# A minibinder on the acidic face of a DUF2789 protein

The surface this binder covers is a largely acidic helical face, flanked by loops that offer polar side chains and a few nonpolar ones. It belongs to a DUF2789 domain-containing protein from Pseudomonadota. The binder has 87 residues and three helices.

Target sequence: MELPNKDIGMLFEQLGLPADPASIDEFISRHRPLPNHMKVSEAPFWNEAQGSFLKEQLMDDAEWAPVVDELNARLHEQELDDPQP

Starting binder: SSIQHEVYLLALVARKMRRQIKKLRKETGDEKEVLRLKEKFLKEILEMKDEVFDEWIREHNLSEEKLEFVYEIKEYAKEDLEDIIMR

Co-folded model of the target and the binder:
């Protein structure tokens, strides 16, 4: 089991956003799904500092990269025809 | 789990592989050996990706439209994993 040292709440705090679980769920629900071609760092709803931070973490494999990968996945999720078990 | 969660798990494996590549470069300075390891890990991660997607698709009853969408995700996942390993 590979768990990052950082979690998504900490990431939202780092981005200057409300970081309680309900606020995070609302943010993700509001903005998903991102187009398949769009990396999370490229989304139009980030300000410049937020987008640059996310991009740098991914490109440099920095300490937040696994959590940014998690956020990327959650922002790309959409409902499919068959529910997961 | 969703297919996007599975892509996230693949990315975690790829980042572990990248850290091993960085360690080899730091310890040896041998770019030929670094490239050899990159090529080995790239083959391994892309084989894992194929197996993950095949199994996930087999376990789900997707319309043709949704299946095409999942294959698109698979192609972008390939590009992302290649970038992690080779960059």
């Amino acid at each position: 089991m590979e768990l990052p040292n950082k979690d998504i709440g900490m990431l939202f705090e780092q981005l200057g956003l409300p970081a309680d679980p309900a606020s995070i769920d609302e943010f993700i629900s509001r903005h998903r799904p991102l187009p398949n071609h769009m990396k999370v760092s490229e989304a139009p709803f980030w300000n410049e500092a937020q987008g640059s931070f996310l991009k740098e973490q991914l490109m440099d494999d920095a300490e937040w990269a696994p959590v940014v990968d998690e956020l990327n996945a959650r922002l790309h999720e959409q409902e499919l025809d068959d529910p997961q078990p | 789990s969703s297919i996007q969660h599975e892509v996230y798990l693949l990315a975690l494996v790829a980042r572990k592989m990248r850290r091993q590549i960085k360690k080899l470069r730091k310890e040896t300075g041998d770019e030929k050996e670094v490239l050899r390891l990159k090529e080995k890990f790239l083959k391994e991660i892309l084989e894992m990706k194929d197996e993950v997607f095949d199994e996930w698709i087999r376990e789900h009853n997707l319309s043709e439209e949704k299946l095409e969408f999942v294959y698109e995700i698979k192609e972008y996942a390939k590009e992302d994993l290649e970038d992690i390993i080779m960059r």

Binder helix 1 runs along the target from D60 to E77. Helix 3 meets the target loop bearing N36, H37 and K39, and also the tail around L80. The structures and binding effects described here are model predictions, and experiments might show otherwise.

Each step makes substitutions in the incumbent, the best design so far, and is judged against it.

## Step 1. Position 18

The substitution is R to E at position 18 in helix 1, where arginine rests against target D61. The variant's engagement with the target is predicted to fade sharply, and no reliable complex emerges. A carboxylate here is probably repelled by target D60 and D61.

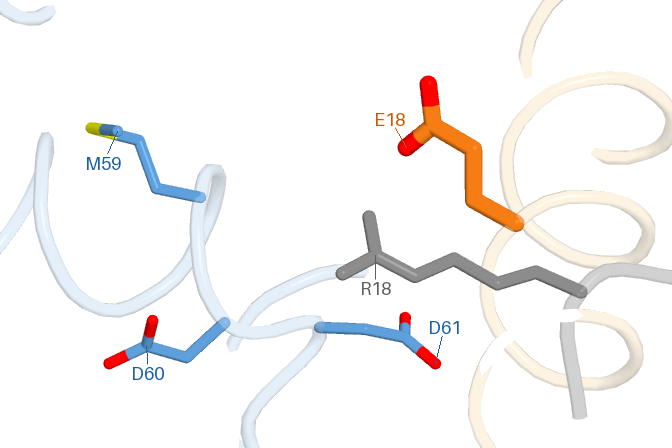
R to E at position 18, overlaid on the earlier pose, with the old side chain gray, the new one orange and target M59, D60 and D61 blue. Each close-up shows one of several predicted models, with close polar atoms joined by dashes; only those that persist from model to model count as bonds in the text.

## Step 2. Positions 4 and 11

Helix 1 takes Q to R at position 4 and A to K at position 11. The glutamine lies against target A73, H76 and E77, while the alanine grazes target D69. The pair is predicted to bind more tightly and becomes the incumbent.

Binder R4 hydrogen-bonds to target N36 and the H76 backbone and forms a salt bridge with D81. Binder K11 reaches across to target D69. Positive charge plausibly suits this acidic face, though neither substitution can be credited alone.

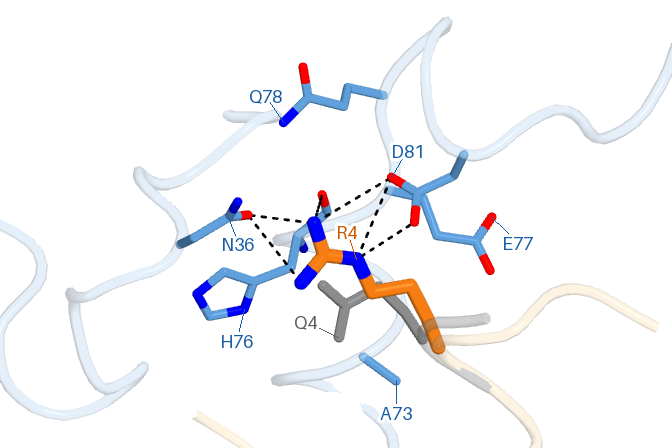
Q to R at position 4, with target N36, H76, E77 and D81.

## Step 3. Positions 69 and 76

Helix 3 takes F to K at position 69 and Y to F at position 76. The phenylalanine touches target N36, Q78, L80 and D81, and the tyrosine N36 and H37. With both, the modelled association seems to deteriorate greatly.

Binder F76 keeps the tyrosine's contacts, but K69 retains only target L80, and binder R4 loses its salt bridge. Thinner contact around position 69 may be responsible, although the missing hydroxyl could also matter.

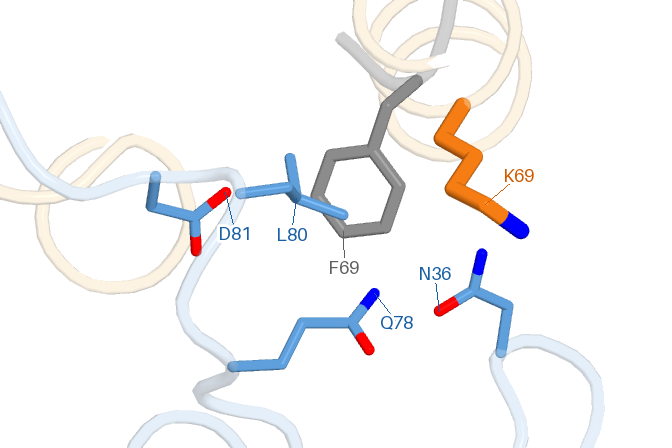
F to K at position 69, with target N36, Q78, L80 and D81.

## Step 4. Positions 73 and 87

This step combines I to L at position 73, in helix 3, with R to M at position 87, the binder's last residue. The isoleucine brushes target N36 and D81, and the arginine lies on target M59. Predicted engagement falls steeply. The variant has no dependable placement, so the effects of altered branching and lost charge cannot be separated.

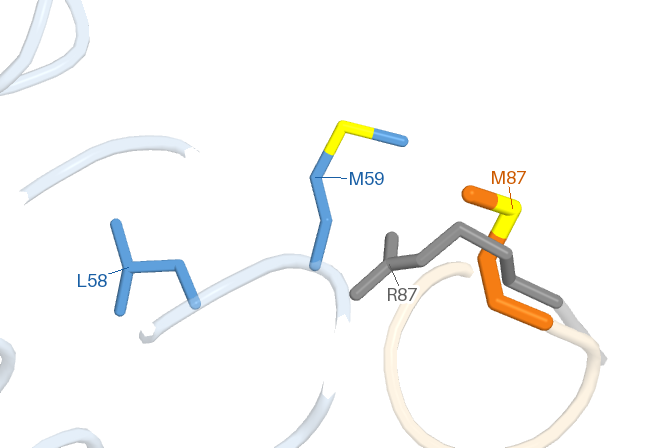
R to M at position 87, with target L58 and M59.

## Step 5. Positions 4 and 87

Here R to M at position 4 accompanies R to Q at position 87. The first arginine bonds to target N36, H76 and D81, and the second touches M59. This binder is expected to bind far more loosely.

Binder M4 settles against target A73, H76 and E77 without polar bonds, while Q87 hydrogen-bonds to the backbone of target M59. Binder R15 and K22 lose their bonds to the target backbone. Removing positive charge at both sites may contribute.

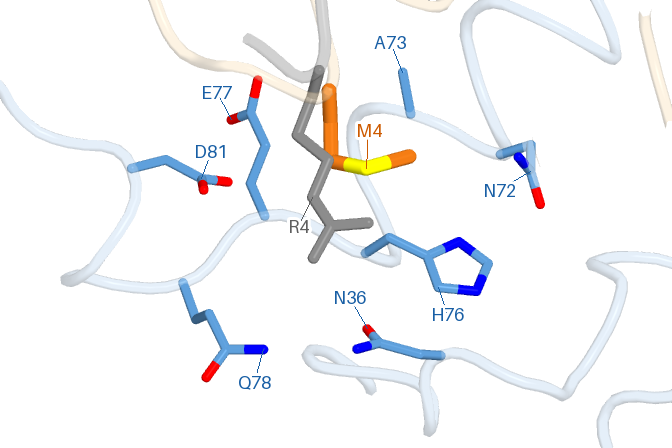
R to M at position 4, with target N36, A73, H76, E77 and D81.

## Step 6. Position 19

The substitution R to V at position 19 replaces a helix 1 residue that forms a salt bridge with target E2. With valine, the computed association seems to deteriorate severely, leaving no trustworthy pose. A short, uncharged side chain cannot make that bridge, and its branching suits helices poorly. Either could explain the loss.

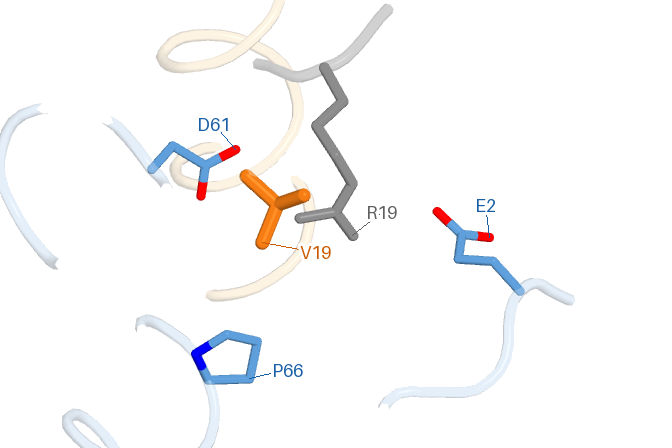
R to V at position 19, overlaid on the earlier pose, with target E2, D61 and P66.

## Step 7. Position 4

Next comes R to K at position 4, where arginine links target N36, H76 and D81. The variant's engagement is predicted to fade markedly, and its placement is uncertain. Since lysine keeps the charge, charge alone apparently does not satisfy this site. Its amine may be unable to reproduce arginine's spread of hydrogen bonds.

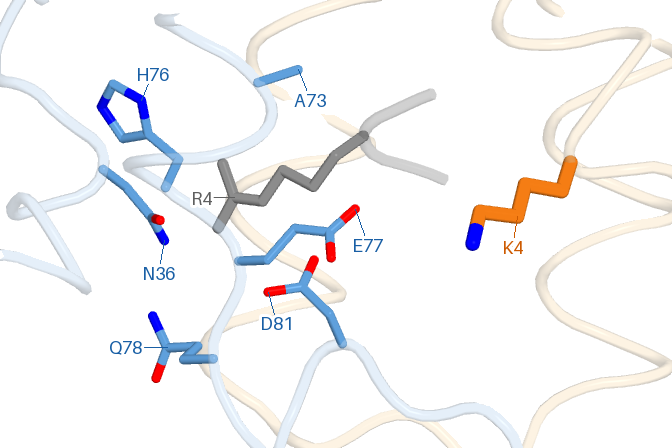
R to K at position 4, overlaid on the earlier pose, with target N36, H76, E77 and D81.

## Step 8. Positions 18 and 19

Helix 1 takes R to L at position 18 and R to H at position 19. These arginines meet target D61 and E2, respectively. The pair is predicted to bind much more loosely, with no convincing complex. Together with steps 1 and 6, this suggests that the nearby acidic residues favor long, positive side chains.

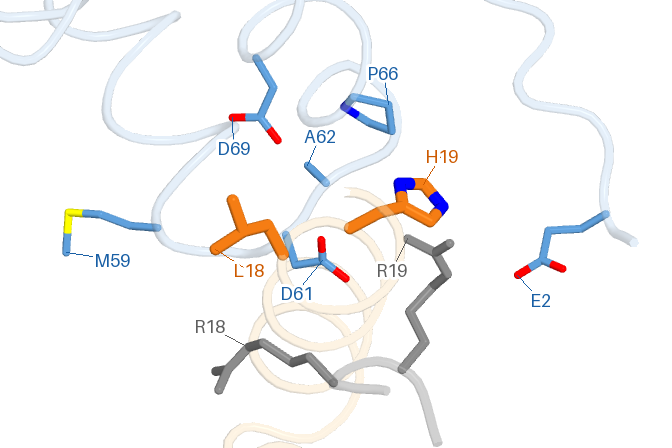
R to L at position 18 and R to H at position 19, overlaid on the earlier pose, with target E2, M59, D61 and P66.

## Step 9. Positions 56 and 66

This step joins W to Y at position 56, in helix 2, with K to D at position 66, in helix 3. The tryptophan rests on target P83, and the lysine touches target L80 and bonds to the backbone of D82 and Q84. With these, the modelled association seems to weaken greatly.

Both new residues only skim the target's tail. Shorter reach is a plausible cause, as is placing aspartate beside an acidic segment.

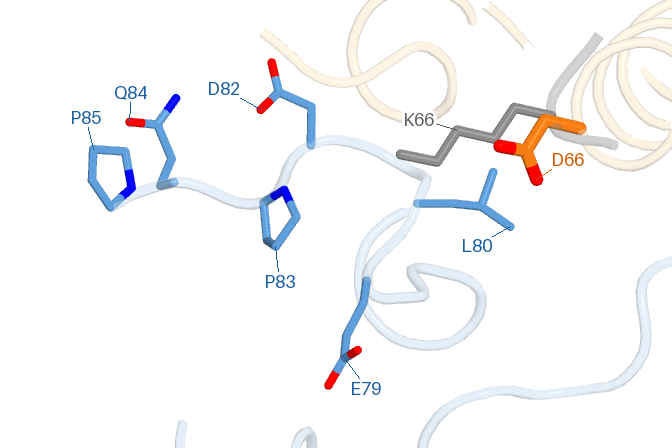
K to D at position 66, with target L80, D82, P83 and Q84.

## Step 10. Position 60

The substitution is H to Y at position 60, a binder loop residue that lies against target P83. Engagement likely fades badly, according to the prediction, and no reliable pose is found. The larger ring may fit poorly, but there are no contacts to confirm this.

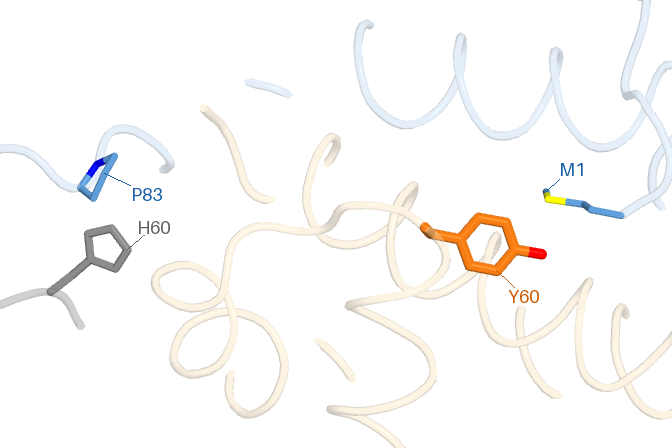
H to Y at position 60, overlaid on the earlier pose, with target M1 and P83.

## Step 11. Position 51

Helix 2 takes E to K at position 51, a site without lasting target contact. The variant is predicted to bind more tightly and becomes the incumbent.

The lysine makes no lasting contact either. Elsewhere, binder R4 gains contact with target A73, binder I73 meets target D81, and binder E72 hydrogen-bonds to target N36. Direct contact does not explain the gain, which may reflect a better overall charge match with the acidic target.

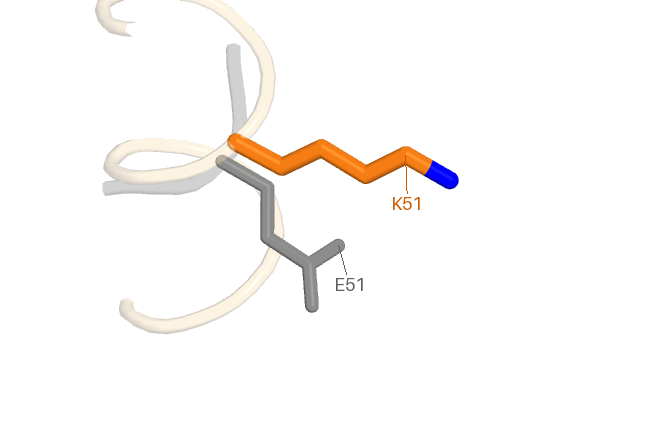
E to K at position 51, with no target residue near enough to draw.

## Step 12. Positions 4 and 49

Here R to Q at position 4 is paired with K to F at position 49. The arginine bonds to target N36, H76 and D81, while the lysine, in helix 2, has no steady partner on the target. With both, the predicted association seems to hold, and the incumbent stays.

Binder Q4 lies on target A73, H76 and E77, and binder F49 makes no steady contact. Packing on target P83 is lost as new packing appears on E77, L80 and N36, perhaps in compensation.

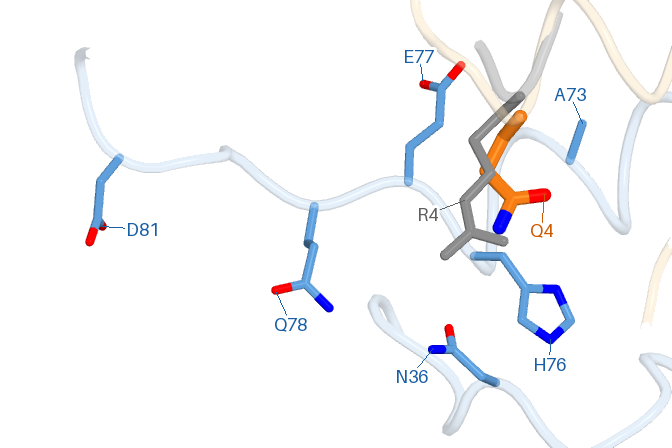
R to Q at position 4, with target N36, A73, H76, E77 and D81.

## Step 13. Positions 4 and 69

Now R to Q at position 4 comes with F to N at position 69. The arginine bonds to target N36, H76 and D81, and the phenylalanine touches N36, Q78, L80 and D81. The variant's engagement is predicted to intensify, and it becomes the incumbent.

Binder Q4 resumes its original packing, while N69 hydrogen-bonds to target N36 and Q78. A compact amide plausibly suits these polar partners. Comparison with step 12 points toward N69, though the substitution at position 49 there prevents a clean attribution.

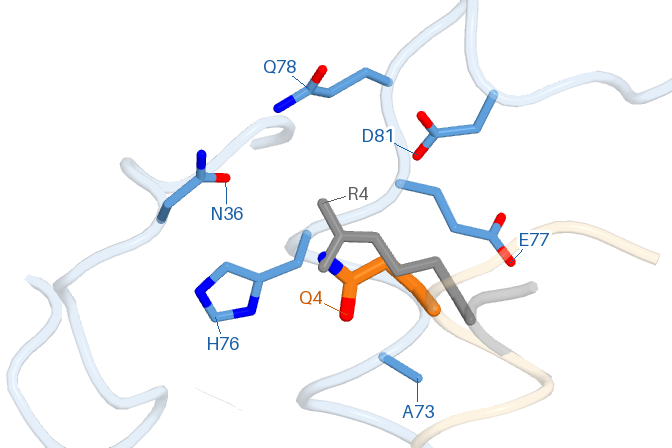
R to Q at position 4, with target N36, A73, H76, E77 and Q78.

## Step 14. Positions 2 and 72

The substitutions are S to F at position 2, just before helix 1, and E to Y at position 72, in helix 3. The serine hydrogen-bonds to target E77, and the glutamate to target N36. This binder is expected to bind far more loosely.

Binder F2 leans on target E77 and Q78, binder Y72 hardly reaches target N36, and binder R19 loses a salt bridge that it now makes with target D61. Trading hydrogen bonds for aromatic bulk is the likely cost.

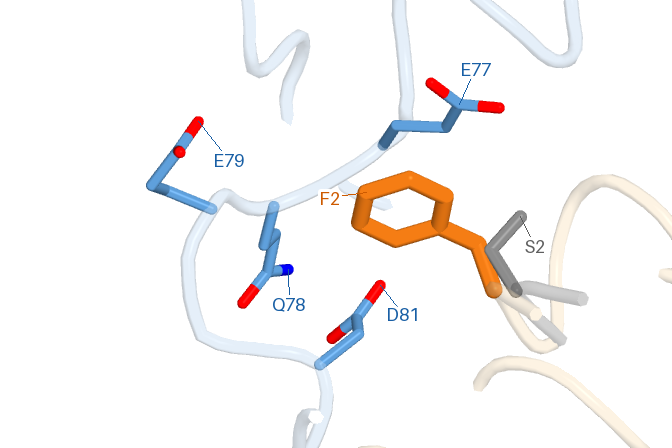
S to F at position 2, with target E77, Q78, E79 and D81.

## Step 15. Positions 18 and 69

This step makes R to Y at position 18 and N to Y at position 69. The arginine touches target D61, and the asparagine bonds to target N36 and Q78. With the tyrosines, the computed association seems to deteriorate sharply.

Both keep the earlier contacts, and binder Y69 even adds packing. However, binder R15 and R19 lose interactions with target D61, and binder R87 leaves target M59. Disturbance at that end of the interface may outweigh the added contact.

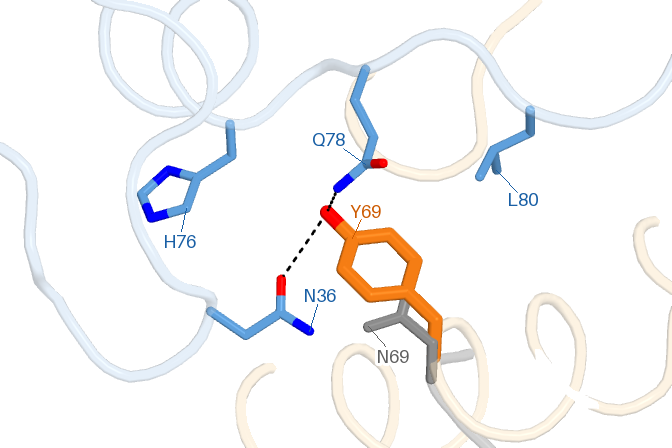
N to Y at position 69, with target N36, H76, Q78 and L80.

## Step 16. Position 2

The substitution is S to E at position 2, where serine hydrogen-bonds to target E77. Predicted engagement fades. The new glutamate still touches E77 but loses the bond, probably because a hydroxyl donor has given way to a carboxylate facing another carboxylate.

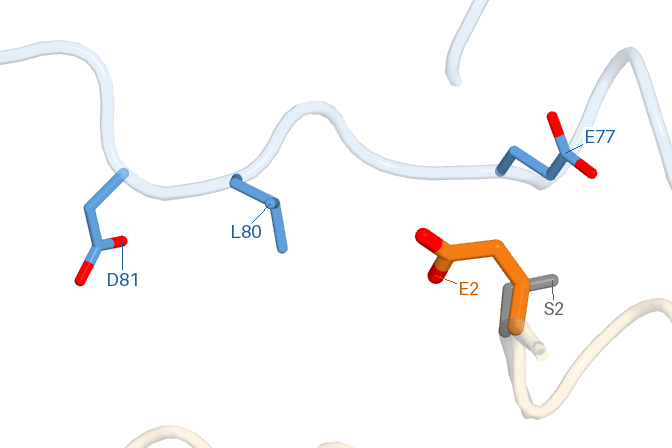
S to E at position 2, with target E77, L80 and D81.

## Step 17. Position 59

Helix 2 takes E to D at position 59, where glutamate just brushes target Q84. The variant is predicted to bind much like the incumbent, which is retained. Aspartate makes no lasting contact, and shortening a peripheral side chain while keeping its charge appears to matter little.

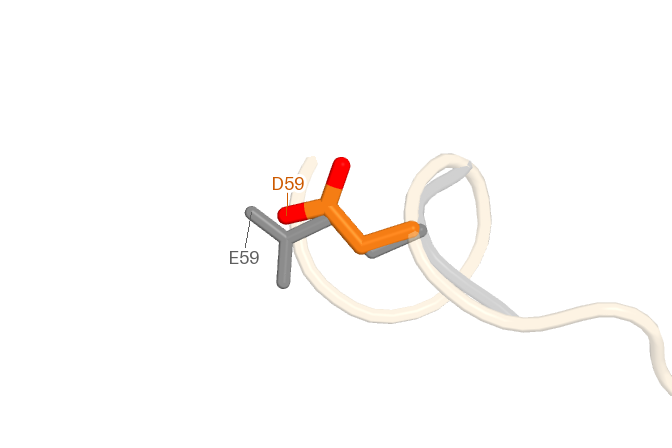
E to D at position 59, with no target residue near enough to draw.

## Step 18. Position 8

The substitution Y to R at position 8 replaces a helix 1 ring that lies across target D69 and E70. With arginine, the modelled association seems to deteriorate. The new side chain keeps those contacts and adds target A73, yet forms no salt bridge. Tyrosine's broad ring may fit here better than a flexible cation, despite the acidic neighbors.

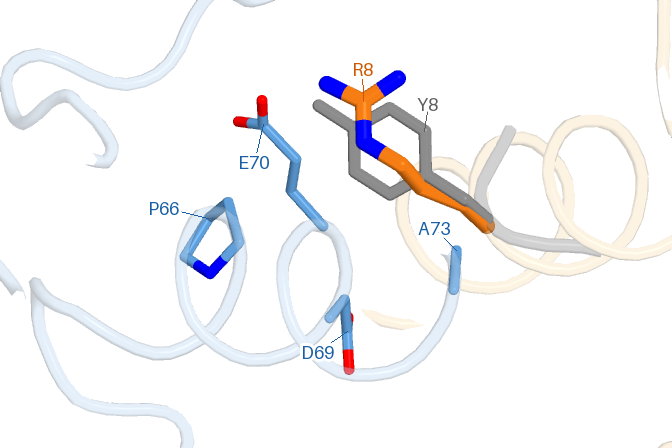
Y to R at position 8, with target P66, D69, E70 and A73.

## Step 19. Positions 8 and 69

Here Y to H at position 8 joins N to R at position 69. The tyrosine covers target D69 and E70, and the asparagine bonds to target N36 and Q78. The variant's engagement is predicted to fade steeply.

Binder H8 keeps the packing and bonds to the backbone of target E70, but binder R69 touches only target L80. Binder R19 also loses its bridge to target D61. The missing hydrogen bonds at position 69 are a likely cost, though the smaller ring may share responsibility.

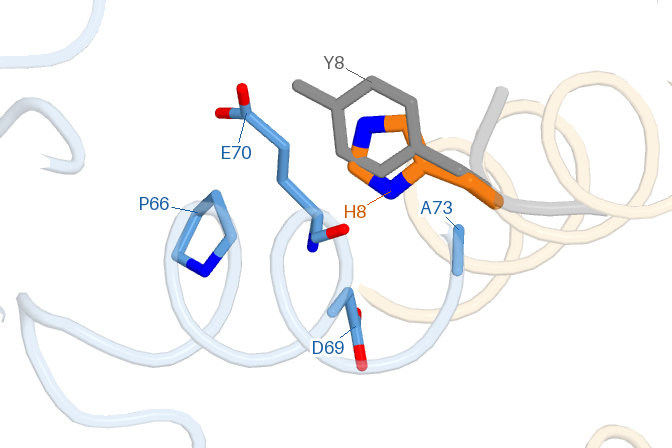
Y to H at position 8, with target P66, D69, E70 and A73.

## The resulting design

The best design is that of step 13, predicted to bind far better than the start. It carries A to K at position 11, E to K at position 51 and F to N at position 69, with position 4 back to glutamine.

Final binder: SSIQHEVYLLKLVARKMRRQIKKLRKETGDEKEVLRLKEKFLKEILEMKDKVFDEWIREHNLSEEKLENVYEIKEYAKEDLEDIIMR

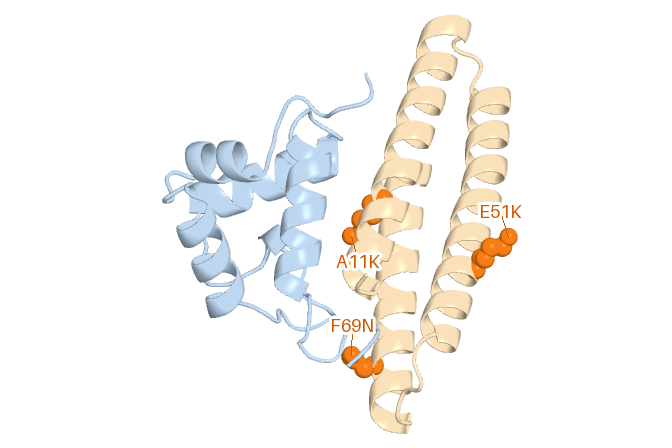
The final complex, with the target pale blue, the binder pale orange and side chains that differ from the start as orange spheres.

## What this target wants from a binder

The predictions favor a positively charged helix 1. Binder R15 bridges to target D61 and D69, with binder R18 and R19 on the former and K11 on the latter. Binder Y8 and L12 supply packing over target P66 to E70. Position 4 accommodates glutamine or arginine, and position 2 favors a small hydrogen-bond donor for target E77. Away from the interface, lysine is preferred to glutamate at position 51.

On helix 3, the favored design offers polar partners to the target's loops: binder N69 to target N36 and Q78, binder E72 to target N36, and binder D80 to target K39. At the edges, binder H60, K66 and R87 meet target P83, L80 and M59, respectively. Some of these roles, including those of binder L12, R15 and D80, rest on the modelled structure alone.

The predictions argue against removing the arginines at positions 18 and 19, and against glutamate at 2 or tyrosine at 60. Positive charge also needs the right shape and place, since lysine at 4 and arginine at 8 both lower predicted binding. Lysine, arginine and tyrosine at 69, aspartate at 66 and replacements of binder R87 all merit caution, although each is seen only alongside another substitution.